The target was a Fic family protein from the Mycobacterium avium complex, or possibly one domain of it.

Target sequence: MPLALDGSLPLNELLSDYFVRDLHARLFGPVWNWAGRWRRLEFNIGVAPEQIAVELRNALDTIAYRWERTEDWTPRQLGIVVHAETVRIHPFVDGNGRTTRFLADLVFAAAQNPTQLQYDWDLDKTR

Starting binder sequence: MLKENEYLYELETDTGKIFIFISDIDPEEYDYIDAVFKFLKEDLGMTPIEAAKKYGKFSKVRKIQ

Predicted starting complex, target first:
């Protein structure tokens, strides 16, 4: 299933819990009947099943905020941070490895795209 | 029967077909579905899509041992 690694996908879409589910569904939907569904089973790794959505939303929002407000991360490091947080949360019964690695690649490609890094000086002045 | 680097897996499809197979895919390092894909390719000569069409979509996979 082709997803473009050309950096054209918007970071704000990639850094969302909805996109994490959609990516898993696209990767595994042809072969898994539960693709794109959060884990309902308590595992020894990952967060509690009822916490997956809120933990993922909070983690990705925090990453997006820090990316926008600081220069702490390169595009490569942004992908690594996204990967680390999604691995920690462990949102699915299976396929987390493929999903989190592909998400990191999409984020890395998007973060290198200069058209997504535009700064709007007029909006910043009104804040 | 199982060597130290071998793992026993079970795959069930939504039509009720069950496969039990041995794989060297370590579930601590890889997804369970990686073991399924390797089994399909190497033992059955099938892509995952071909297998899902023939046997039904995958519904459960677990490591038995």
């Amino acid at each position: 299933m082709p997803l473009a690694l050309d950096g054209s996908l918007p970071l704000n879409e990639l850094l969302s819990d909805y996109f994490v589910r959609d990516l898993h569904a696209r990767l595994f939907g042809p072969v898994w009947n539960w693709a794109g569904r959060w884990r309902r089973l308590e595992f020894n790794i990952g967060v509690a099943p009822e916490q997956i959505a809120v933990e993922l939303r909070n983690a990705l929002d925090t990453i997006a905020y820090r990316w926008e407000r600081t220069e702490d991360w390169t595009p490569r490091q942004l992908g690594i941070v996204v990967h680390a947080e999604t691995v920690r949360i462990h949102p699915f019964v299976d396929g987390n490895g493929r999903t989190t690695r592909f998400l990191a690649d999409l984020v890395f490609a998007a973060a290198q795209n200069p058209t997504q890094l535009q700064y709007d000086w007029d909006l910043d002045k009104t804040r | 029967m199982l060597k130290e680097n071998e793992y026993l897996y079970e795959l069930e499809t939504d039509t009720g077909k069950i496969f039990i197979f041995i794989s060297d895919i370590d579930p601590e390092e890889y997804d369970y579905i990686d073991a399924v894909f390797k089994f399909l390719k190497e033992d059955l000569g099938m892509t995952p899509i071909e297998a899902a069409k023939k046997y039904g979509k995958f519904s459960k996979v677990r490591k038995i041992q």

All structures and effects described here were obtained by computational evaluation of the interface, and none was measured experimentally.

## Step 1: D34Q

Relative to the starting design, D34Q lowered the predicted affinity for the target. The replacement removed a negative charge from the binder's first helix. Neither design could be placed reliably on the target, so no contact accounted for the difference, and Asp34 was kept.

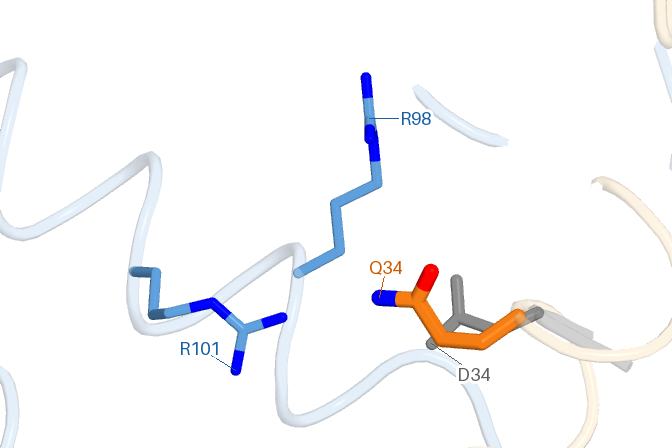
D34Q near target Arg98 and Arg101, with the old side chain in gray, the new one in orange and the target's residues in blue. Here and below, any dashes link polar atoms that lie close in one sampled model; the discussion ignores those that don't recur across predictions.

## Step 2: K57Y

The K57Y change seemed to hurt predicted binding. It put an aromatic ring in place of a flexible, charged side chain in a binder loop. The binding mode remained uncertain with either residue, leaving the loss unexplained, and the starting design stayed the running best.

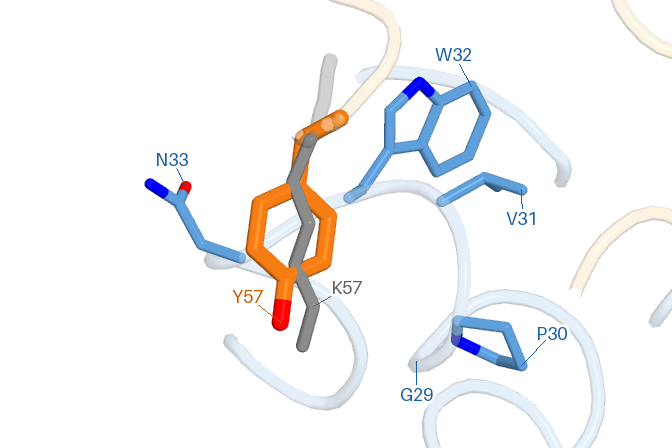
K57Y beside target residues Gly29 to Asn33.

## Step 3: Y32L

The Y32L replacement enhanced predicted affinity and gave the new running best. The binder now adopted a well-defined position, in which Leu32, in the first helix, rested against target Asp94 and hydrogen-bonded to it through the binder backbone. Since tyrosine has the same backbone, the advantage probably lay in a smaller side chain that let the helix approach Asp94.

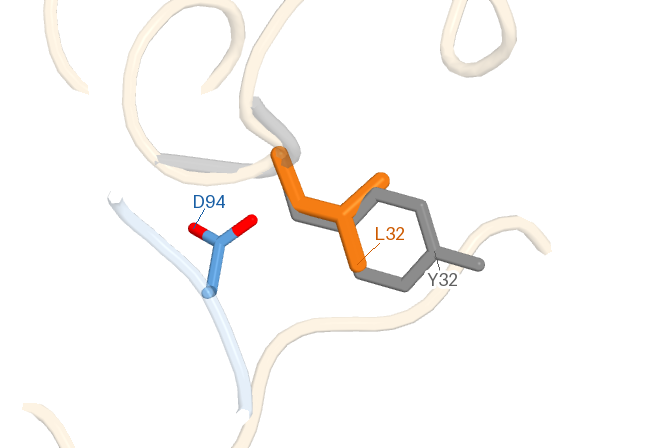
Y32L with target Asp94.

## Step 4: K57W

With K57W, predicted affinity fell far below that of the running best. Binder Lys57 had donated a hydrogen bond to the backbone of target Gly29 while lying along Pro30, Val31 and Asn33. With tryptophan, the complex could no longer be modelled with confidence. A rigid, bulky ring presumably could not reproduce the reach of lysine along this target loop.

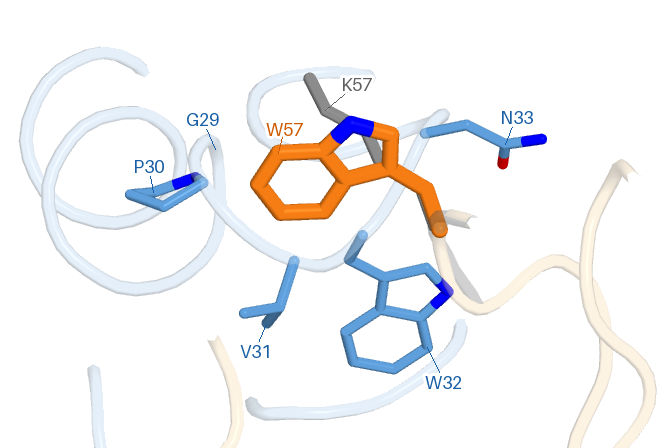
K57W laid onto the earlier design's pose, with target residues Gly29 to Asn33.

## Step 5: K60T

The K60T change seemed to do essentially nothing to predicted binding. Neither lysine nor threonine at this position in the binder's third strand touched the target consistently, which fitted the neutral result. Lys60 was retained.

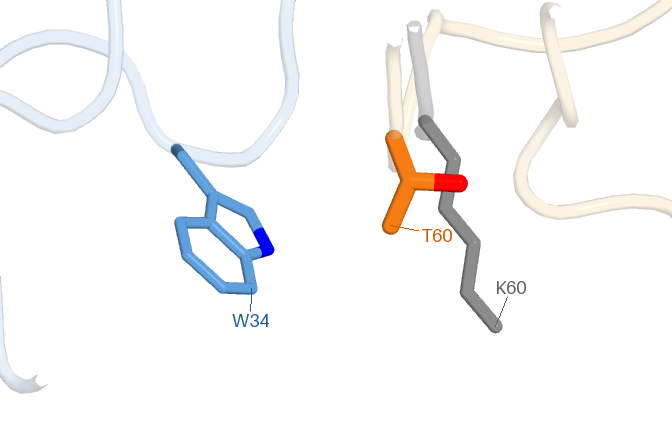
K60T near target Trp34.

## Step 6: D31M

The D31M replacement was roughly neutral with respect to predicted affinity. Asp31, in the binder loop before the first helix, had hydrogen-bonded to the target backbone from Gly95 to Arg98, but had also sat close to the like charge of target Asp94. Methionine gave up both the bonds and the repulsion, and only grazed Asp94.

Elsewhere, binder Tyr30 gained contact with target Ile45, and binder Ile33 with Trp34 and Asp94, while binder Leu32 and Phe37 lost their packing against Asp94 and Phe28, respectively. These gains and losses may have cancelled. Asp31 stayed in the running best.

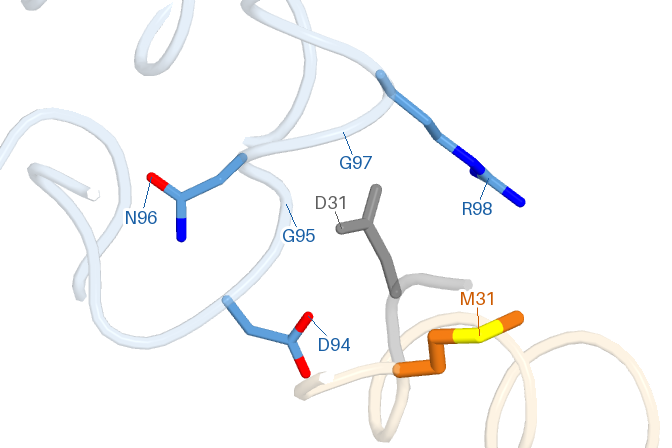
D31M with target residues Asp94 to Arg98.

## Step 7: F58T

Compared with the running best, F58T sharply lowered the predicted affinity. Phe58, in a binder loop, had paired its backbone with that of target Val31 and Asn33 and had lain against Val31. The threonine variant had no dependable binding mode. Threonine could in principle form the same backbone bonds, so the aromatic ring may have been needed to hold the loop in place.

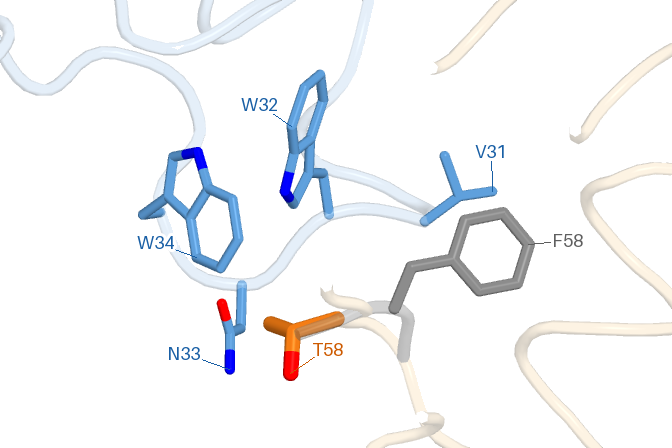
F58T laid onto the earlier design's pose, with target Val31, Trp32, Asn33 and Trp34.

## Step 8: I20T

The I20T change seemed to help predicted binding, and Y32L+I20T became the running best. Position 20 lay in the binder's second strand and made no sustained contact with the target as either residue. The contacts therefore did not explain the gain, although an indirect effect on the binder's fold was possible.

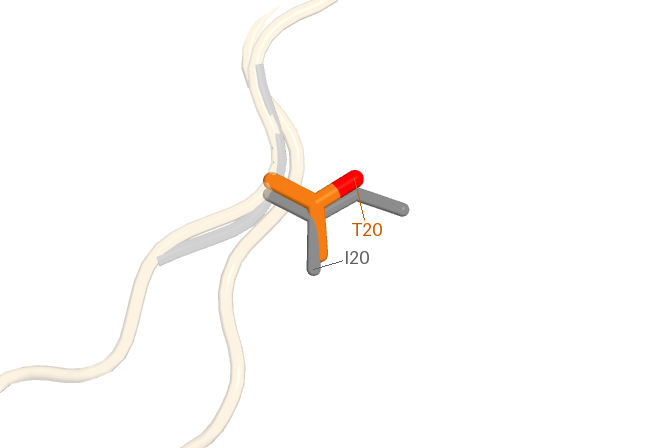
I20T, with no target residue close enough to be drawn.

## Step 9: L32E

The L32E replacement greatly reduced predicted affinity. Binder Leu32 had supplied packing and a backbone hydrogen bond to target Asp94, whereas the glutamate variant could not be positioned reliably. A carboxylate beside Asp94 would likely be repelled. Together with the earlier result for tyrosine, this suggested a preference for an uncharged side chain of moderate size.

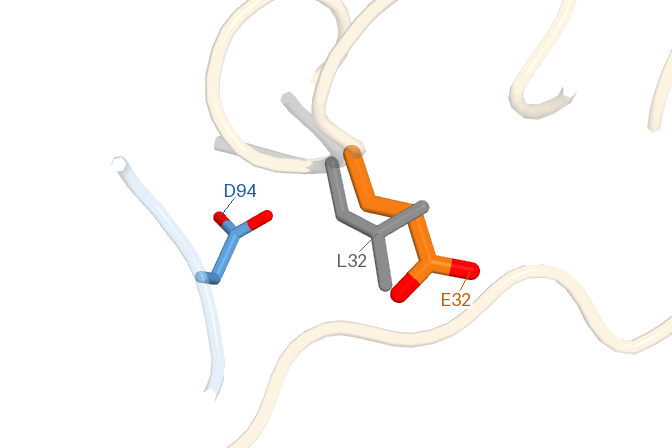
L32E laid onto the earlier design's pose, with target Asp94.

## Step 10: D34S

Under D34S, predicted affinity dropped below that of the running best. Binder Asp34 had formed a salt bridge with target Arg98, which the short, neutral serine only brushed. The lost charge pairing was the likely cause. Glutamine, also neutral, had likewise been unfavorable here, though in a design of uncertain placement.

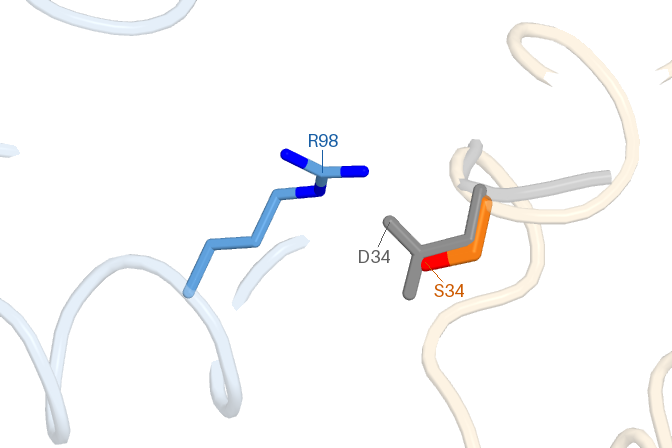
D34S with target Arg98.

## Step 11: I33F

The I33F change seemed to hurt predicted binding severely. Ile33, in the binder's first helix, had nestled against target Phe28 and Trp32, with its backbone hydrogen-bonded to Asp94. Phenylalanine left the binder without a well-defined position. Although it was also hydrophobic, it was probably too large for the space beside these aromatic residues.

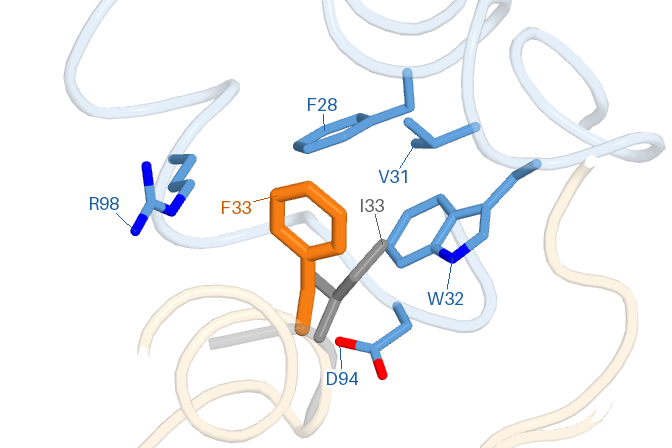
I33F with target Phe28, Val31, Trp32, Asp94 and Arg98.

## Step 12: K57L

The K57L replacement markedly reduced predicted affinity. Leucine offered nonpolar surface, but its side chain could not replace the hydrogen bond from binder Lys57 to target Gly29, and the modelled complex again became unreliable. Tyrosine, tryptophan and leucine had all fared worse than lysine, suggesting that the site favored a long, flexible chain ending in a charged hydrogen-bond donor.

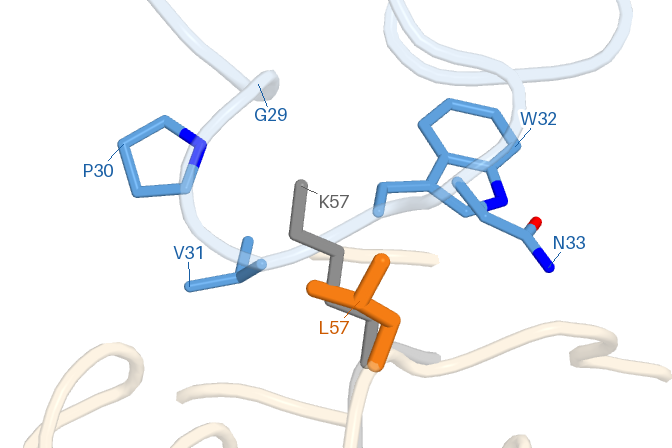
K57L laid onto the earlier design's pose, with target residues Gly29 to Asn33.

## Step 13: F37D

Relative to the running best, F37D raised the predicted affinity substantially, and it was carried forward. Phe37, in the binder's first helix, had leaned on target Phe28, Val31 and Arg98. Aspartate traded this packing for a salt bridge with Arg98, about one helical turn from binder Asp34.

Binder Leu11 also came into contact with target Trp32, and binder Ile33 with Trp34 and Asp94. The gain plausibly reflected both a better charge match to Arg98 and closer seating once the ring was gone.

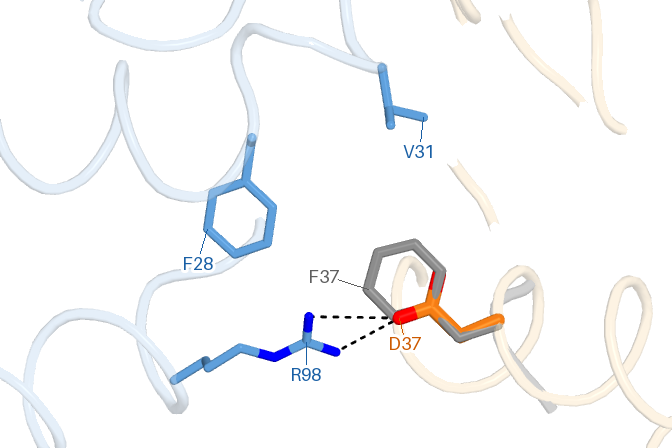
F37D with target Phe28, Val31 and Arg98.

## Step 14: L11K

The L11K change seemed to hurt predicted binding badly. Leu11, in the binder's first strand, had covered part of target Trp32, and with lysine no trustworthy arrangement of the complex emerged. A charged group was probably a poor fit for this nonpolar contact, although it might also have disturbed the binder's own fold.

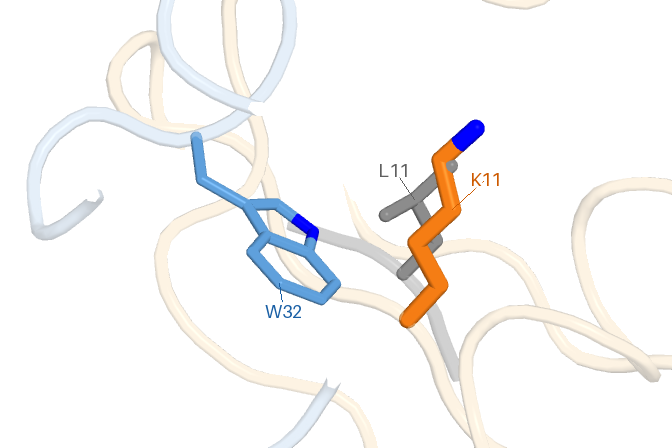
L11K with target Trp32.

## Step 15: P48M

The P48M replacement reduced predicted affinity. Pro48, in the binder's second helix, had sat against target Val31, whereas methionine made only marginal contact with Val31 and Arg98. The contacts from binder Leu11 to Trp32 and from binder Ile33 to Trp34 and Asp94, gained with F37D, also disappeared. The longer side chain may have displaced the binder, and Pro48 was kept.

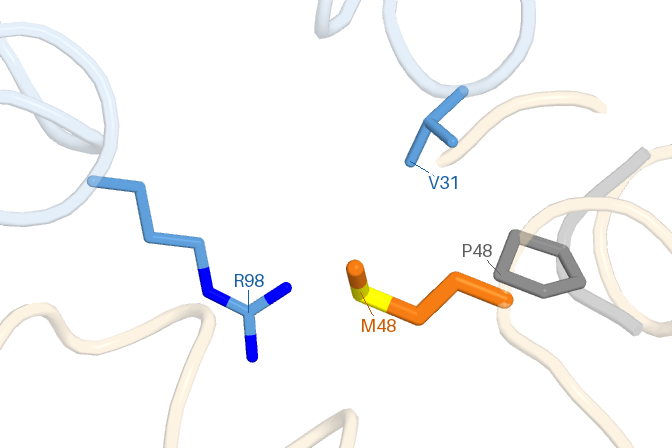
P48M with target Val31 and Arg98.

## Step 16: I33V

With I33V, predicted affinity rose well above that of the running best, and the replacement was retained. Like isoleucine, binder Val33 touched target Phe28, Trp32, Trp34 and Asp94 and kept the backbone hydrogen bond to Asp94. A backbone hydrogen bond from binder Ser59 to target Trp34 was lost, so the contacts alone did not explain the improvement. The order of valine, isoleucine and phenylalanine nevertheless suggested a tight site that suited the smallest of them.

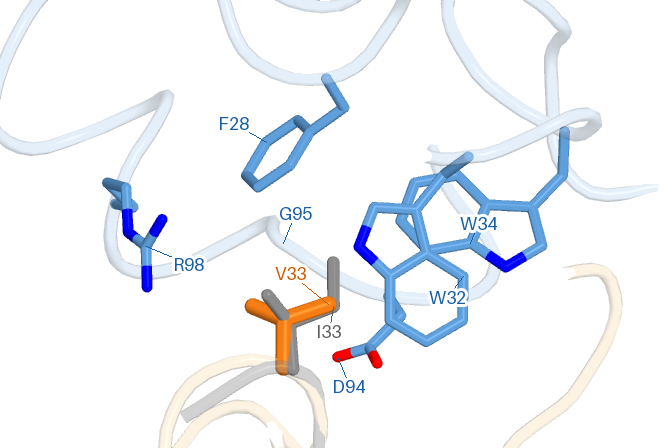
I33V with target Phe28, Trp32, Trp34, Asp94, Gly95 and Arg98.

## The final design and the target's preferences

The best design overall was I20T+Y32L+I33V+F37D. It had a confidently modelled interface and was predicted to bind far better than the starting design.

Final binder sequence: MLKENEYLYELETDTGKIFTFISDIDPEEYDLVDAVDKFLKEDLGMTPIEAAKKYGKFSKVRKIQ

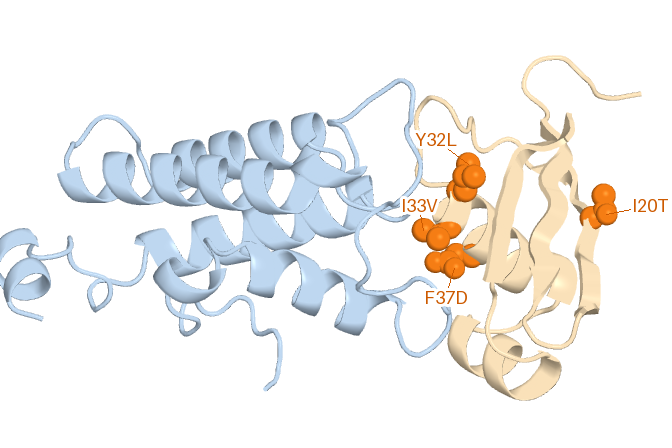
The whole final complex, with the target in pale blue, the binder in pale orange and the side chains that differ from the start as orange spheres.

Along the target stretch from Phe28 to Trp34, the predictions favored closely fitted nonpolar side chains supported by hydrogen bonds. The binder was best served by a small branched residue at 33, leucine at 11 against Trp32, and proline at 48 against Val31. They also favored an aromatic residue at binder position 58, whose backbone paired with the target loop, and lysine at 57 to reach Gly29. Binder Asp14, Val36, Ala52 and Val61 contacted this stretch too, but were not varied.

Around target Asp94 and Arg98, the predictions favored acidic residues at binder positions 34 and 37 to pair with the arginine, and a moderate, uncharged residue at 32 beside the aspartate. Position 31 accepted aspartate or methionine, and position 60 lysine or threonine, while threonine was preferred at 20 for reasons the contacts did not reveal. The predictions weighed against bulky rings at binder positions 32, 33 and 37, a negative charge at 32, a positive charge at 11, a long side chain at 48, and giving up Asp34, Lys57 or Phe58.